The target is a peroxiredoxin from Pyrobaculum.

Target sequence: MAKVAVVVVSDDEKFDLALMFAYRSYINKRFSDLKVLFFGPSQRRLAKLEGENLKILSELVQAGVVDSACVRYAENWGLSEEITKRGVRLASFGERLAALLNDGYYTITF

Starting binder: NHHSSEEEKRRKMISQHIEVLREILPYLKEFLKELKEEQKNGGIDLDKLIAALYNEINSTRSIISALKSLQ

All structures and binding effects here are computed rather than measured.

Our calculations indicate that the first binder mutant, E30→F/E56→K, is about neutral toward complex formation. It gives up the salt bridges from helix 1 to target R30 and from helix 2 to target K14. The new K56 instead lies against target I108 and hydrogen-bonds to the T109 backbone, which may offset the loss. The starting binder remains the reference, the best design so far, on which the next mutant is built.

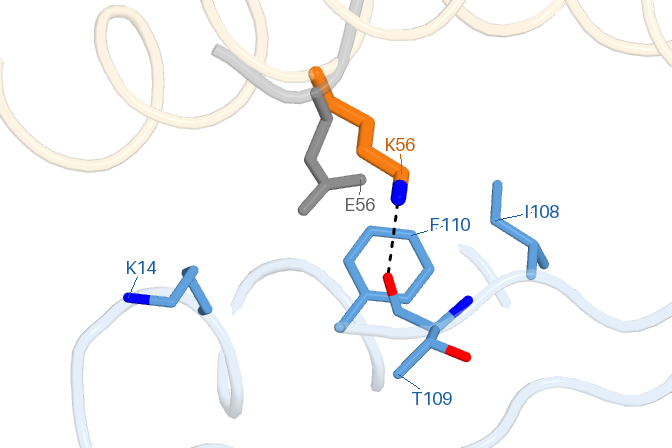
E56→K beside target K14, I108, T109 and F110, with the old side chain gray, the new one orange and the target residues blue. Dashes in these pictures mark polar contacts in a single prediction; some don't hold up in repeat predictions, and the text doesn't count them.

The binder with Y27→W/L35→F/E56→D is expected to bind less avidly than the reference. It has no reliable modelled pose, so the cause is uncertain. Tryptophan may fit poorly where Y27 meets target R30 and F31, and the shorter aspartate may struggle to reach target K14.

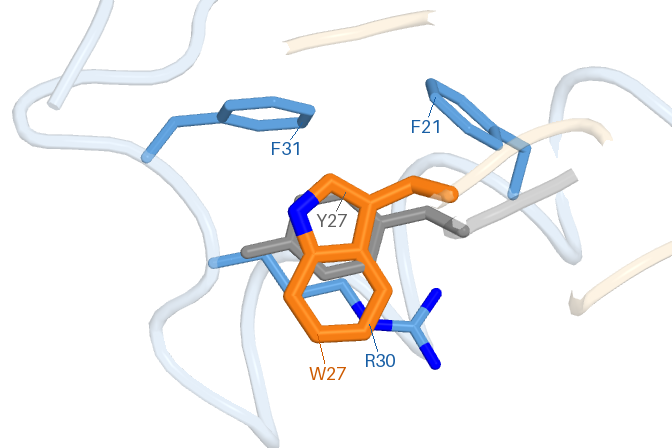
Y27→W with target F21, R30 and F31.

F31→Y/K48→R makes predicted binding little different. R48 adds a salt bridge to target E13, while Y31 keeps target L17, M20 and R24 but loses F21. Binder E38 also loses its salt bridge to target R24, so gains and losses plausibly cancel. Neither change is kept.

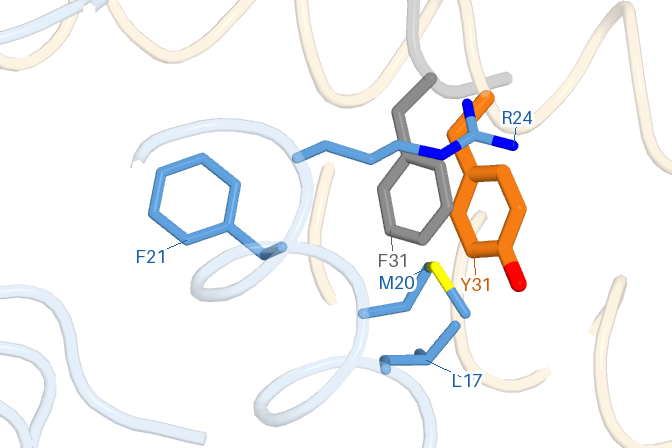
Binder F31→Y among target L17, M20, F21 and R24.

By calculation, F31→L/I44→K/A52→G is roughly neutral toward complex formation, and the reference stands. L31 reaches only M20 and R24 on the target, G52 merely grazes the surface, and loop position 44 makes no lasting contact either way. Binder I24 and L35 pick up target F21 and M20, respectively, perhaps covering for the missing ring.

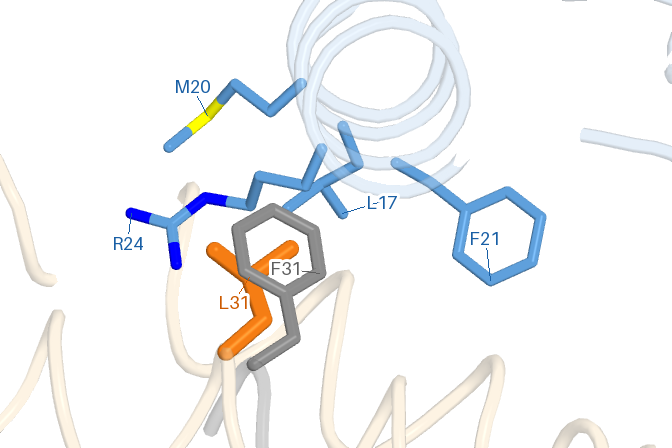
Binder F31→L against target L17, M20, F21 and R24.

With E30→Q/F31→M, the binder is predicted to bind far more avidly, and this becomes the reference. Q30 drops the salt bridge to target R30, while M31 rests on target M20, F21 and R24. Binder I24 gains target F21 and I108, and binder Y27 also reaches that F21. Flexible methionine may let helix 1 settle better on this hydrophobic patch, although the two changes cannot be credited separately.

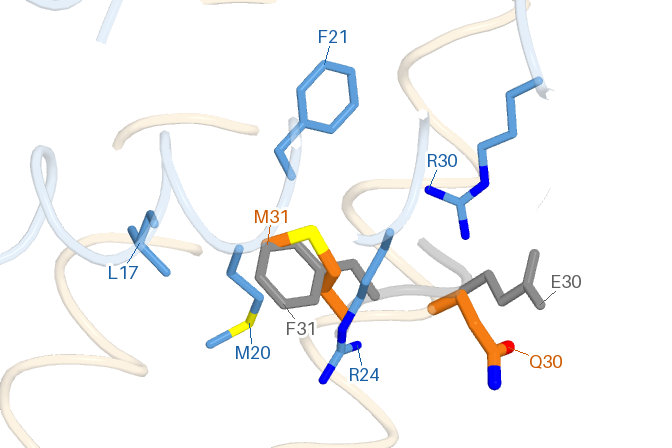
E30→Q/F31→M with target L17, M20, F21, R24 and R30.

Y27→D/L53→A makes computed binding stronger, and both changes carry forward. Y27 lies across target F21, R30 and F31, whereas D27 concentrates on R30 and forms a salt bridge with it. A53 still touches target L17 despite its size, and binder H17 gains a hydrogen bond to the target T107 backbone. Charge pairing and a closer fit could both contribute.

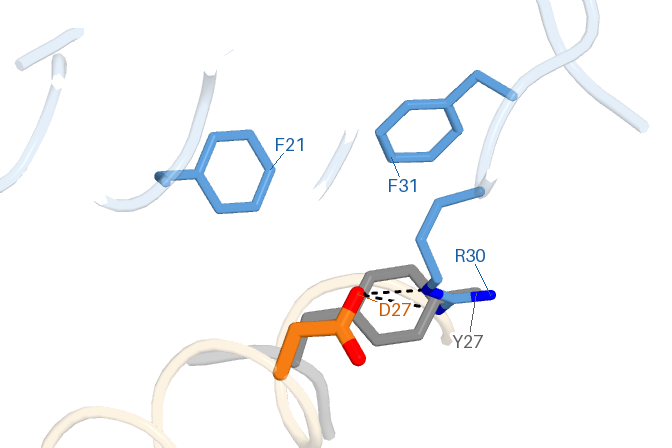
Y27→D near target F21, R30 and F31.

The calculations indicate that L21→F/I24→F/A53→K strongly disfavors complex formation, and they give no trustworthy pose. In the reference, I24 nestles among target F21, F31 and I108, and A53 faces target L17. Added rings could crowd the first site, while lysine brings charge to the second.

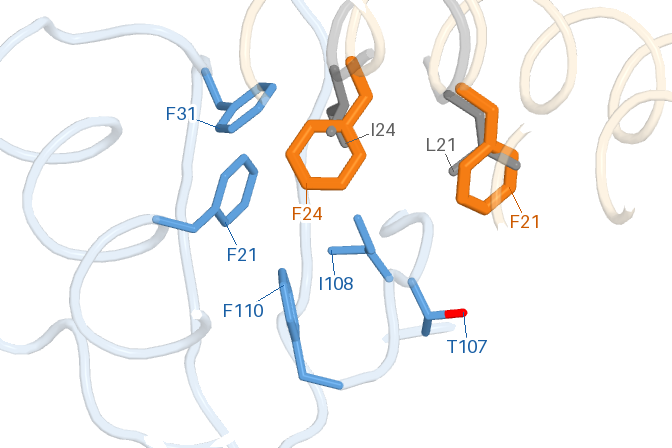
L21→F/I24→F laid onto the reference pose, with target F21, F31, T107, I108 and F110.

The Q16→D/H17→Y/A53→Y mutant should, by prediction, bind far less avidly than the reference. Its placement is unresolved. It may disturb the hydrogen bonds from Q16 to target Y106 and from H17 to the target T107 backbone, or tyrosine may be too bulky at 53.

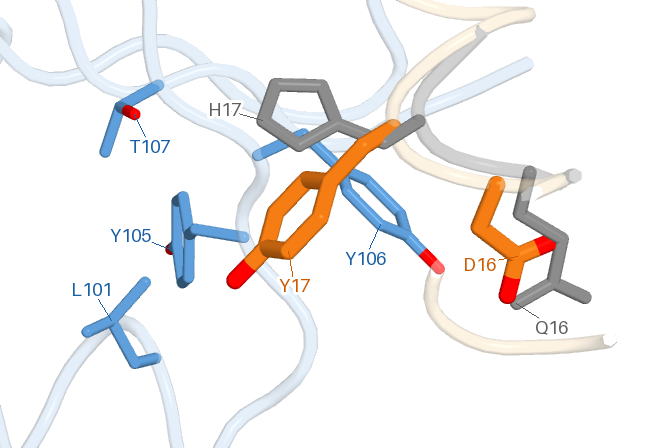
Q16→D/H17→Y superimposed on the reference pose, with target L101, Y105, Y106 and T107.

L21→I/A53→T/E56→Q makes modelled binding much weaker. T53 still touches target L17, but Q56 trades the salt bridge to target K14 for hydrogen bonds to that lysine and the target T109 backbone. I21 makes no stable contact, and binder H17 loses its bond to target T107. The damage may therefore involve both helices.

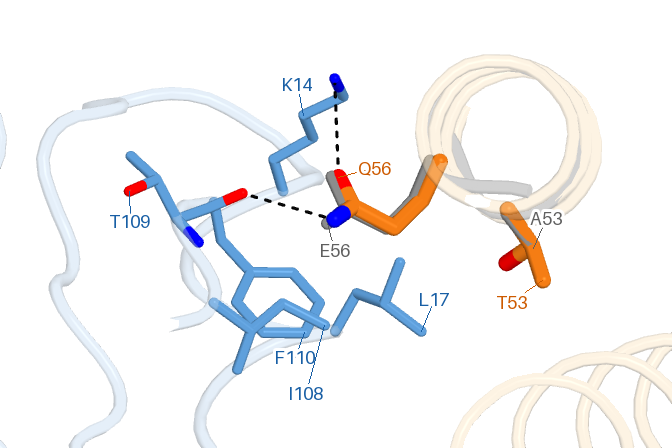
A53→T/E56→Q with target K14, L17, I108, T109 and F110.

Our calculations have Q16→V/K48→N strongly disfavoring the complex. V16 and N48 still touch target Y106 and E13, respectively. However, valine cannot hydrogen-bond to the tyrosine, and asparagine removes a positive charge beside the glutamate, suggesting that contact alone is not enough.

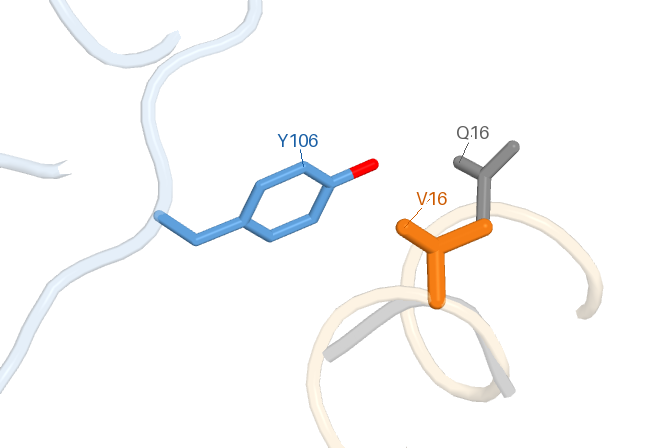
Q16→V beside target Y106.

The binder with L28→F/A53→Q is expected to bind much less avidly than the reference. F28 keeps target F21 and F110 and adds I108, while Q53 stays on target L17. Yet binder H17, L35 and A52 lose their interactions with target T107, M20 and K14, respectively, as though the larger side chains prop the interface open.

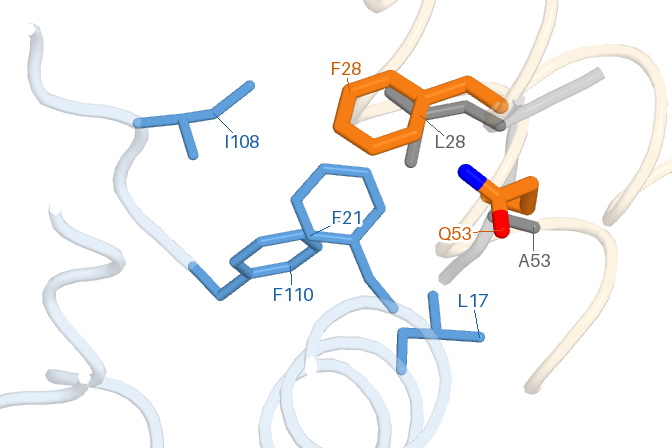
L28→F/A53→Q among target L17, F21, I108 and F110.

L21→Y/N55→S makes predicted binding far weaker. Y21 hydrogen-bonds to the target T107 backbone, but binder H17 loses its own bond there, and binder I24 leaves target I108. S55 retains the hydrogen bond to target K14 without asparagine's packing. The new bond appears to be a poor trade.

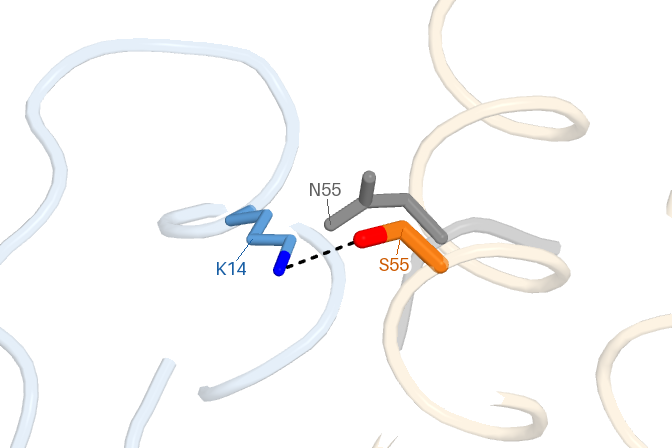
N55→S beside target K14.

The calculations indicate that D27→N/L49→G heavily disfavors complex formation, leaving no dependable pose to inspect. Asparagine removes the charge paired with target R30. Glycine removes the side chain covering target E13 and L17 and may also loosen helix 2.

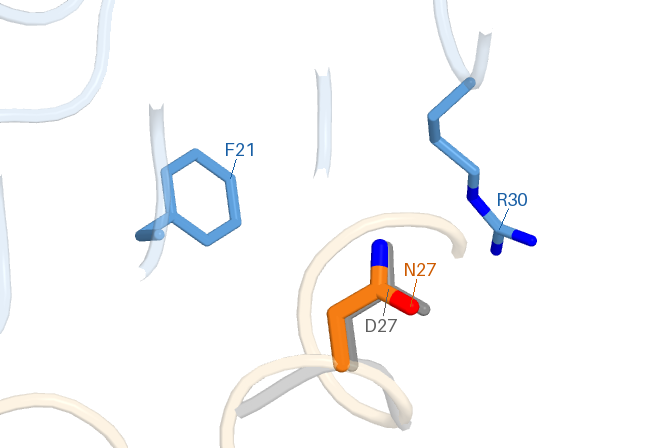
D27→N with target F21 and R30.

With H17→V/A53→Y, the binder is predicted to bind far less avidly than the reference, and its position on the target is uncertain. Valine cannot replace histidine's side-chain hydrogen bonding near target T107, and tyrosine may again be oversized against target L17.

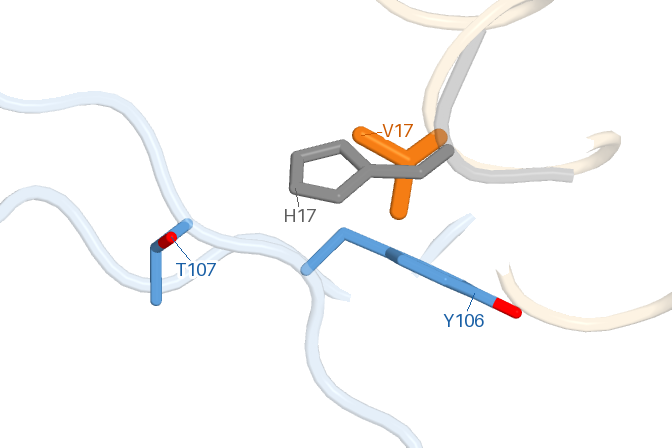
H17→V overlaid on the reference pose, beside target Y106 and T107.

E34→K/A52→L makes computed binding much weaker, with no convincing pose. A likely problem is that lysine turns the salt bridge with target R24 into a repulsion. Leucine may also overfill the space where A52 meets target E13 and K14.

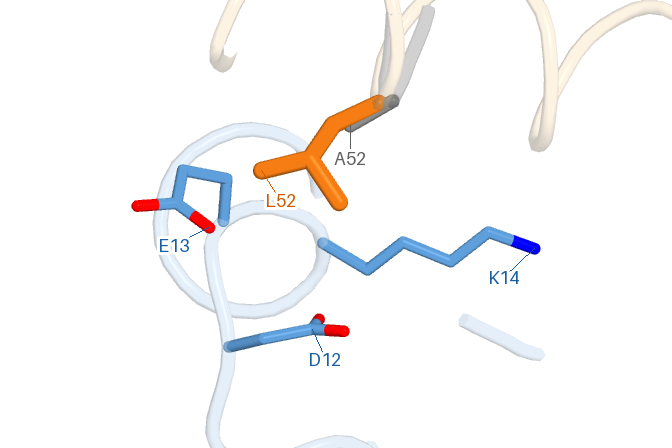
A52→L placed on the reference pose, with target D12, E13 and K14.

By our calculations, Q16→M/E56→A greatly disfavors the complex. M16 touches target Y106 without glutamine's hydrogen bond. A56 loses the salt bridge to target K14 and only brushes target L17 and F110, while binder N55 also lets go of that lysine. Losing polar anchors on both helices probably explains the drop.

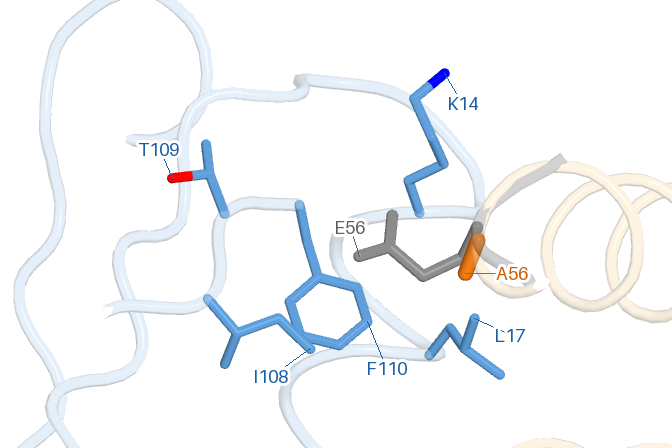
E56→A with target K14, L17, I108, T109 and F110.

The binder with M13→R/Q16→E/S59→E is expected to bind more avidly than the reference, and replaces it. Where M13 only skims target Y106, R13 lies against it and hydrogen-bonds to the target backbone at L101 and Y105. E16 preserves the bond to target Y106, and E59 turns a glancing contact with target K14 into a salt bridge. The new contacts point to 13 and 59, though neither is tested alone.

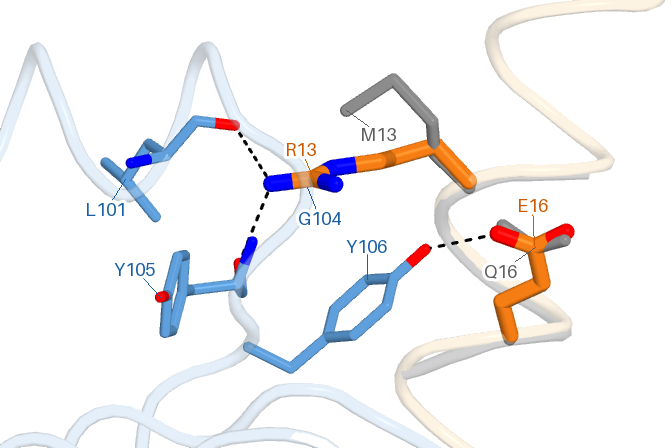
M13→R/Q16→E near target L101, G104, Y105 and Y106.

E23→V/D27→N/E59→M makes predicted binding far weaker than for this new reference. V23 loses a backbone hydrogen bond with target R30, N27 reduces the salt bridge with that arginine to a hydrogen bond, and M59 hardly reaches target K14. Binder H17 also loses target T107. Removing acids that face basic residues is a likely cause.

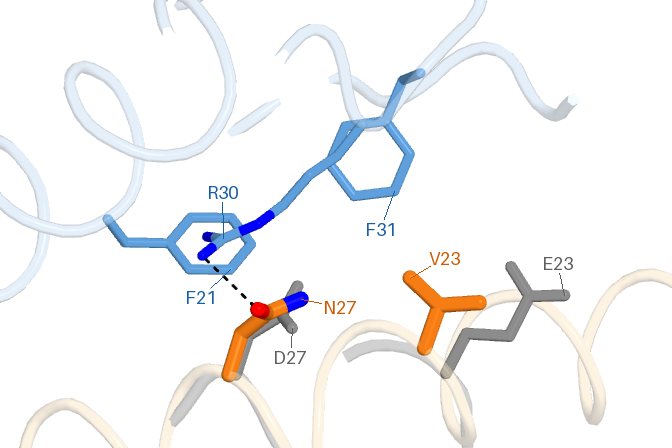
E23→V/D27→N with target F21, R30 and F31.

The best design overall carries M13→R/Q16→E/Y27→D/E30→Q/F31→M/L53→A/S59→E. It is predicted to bind far better than the starting binder, with a confidently modelled interface.

Final binder: NHHSSEEEKRRKRISEHIEVLREILPDLKQMLKELKEEQKNGGIDLDKLIAAAYNEINETRSIISALKSLQ

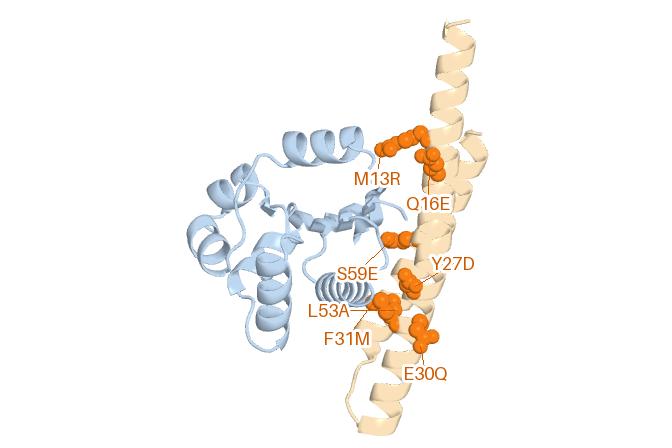
The whole final complex, with the target pale blue, the binder pale orange and side chains that differ from the start as orange spheres.

Against this target, the predictions favor moderately sized hydrophobic side chains in the middle of the interface. Binder I24, L28, M31, L35 and L49 cover the patch formed by target L17, M20, F21, F31, I108 and F110, with small alanines at binder 52 and 53. An aromatic ring at binder 31 appears unnecessary.

Around that patch, they favor acids facing the target's bases: binder D27 at target R30, binder E34 at target R24, and binder E56 and E59, supported by N55, at target K14. They also favor hydrogen bonding from binder R13, E16 and H17 to target Y106 and the nearby backbone. Not every salt bridge is essential, since those from binder E30 and E38 disappear in a much improved mutant.

The predictions argue against extra bulk at binder 21, 24, 28, 52 and 53, nonpolar residues at 16 and 17, glycine at 49, and neutralizing or reversing the final design's salt-bridging acids. Every mutant combines changes, so each of these single-position preferences remains an inference.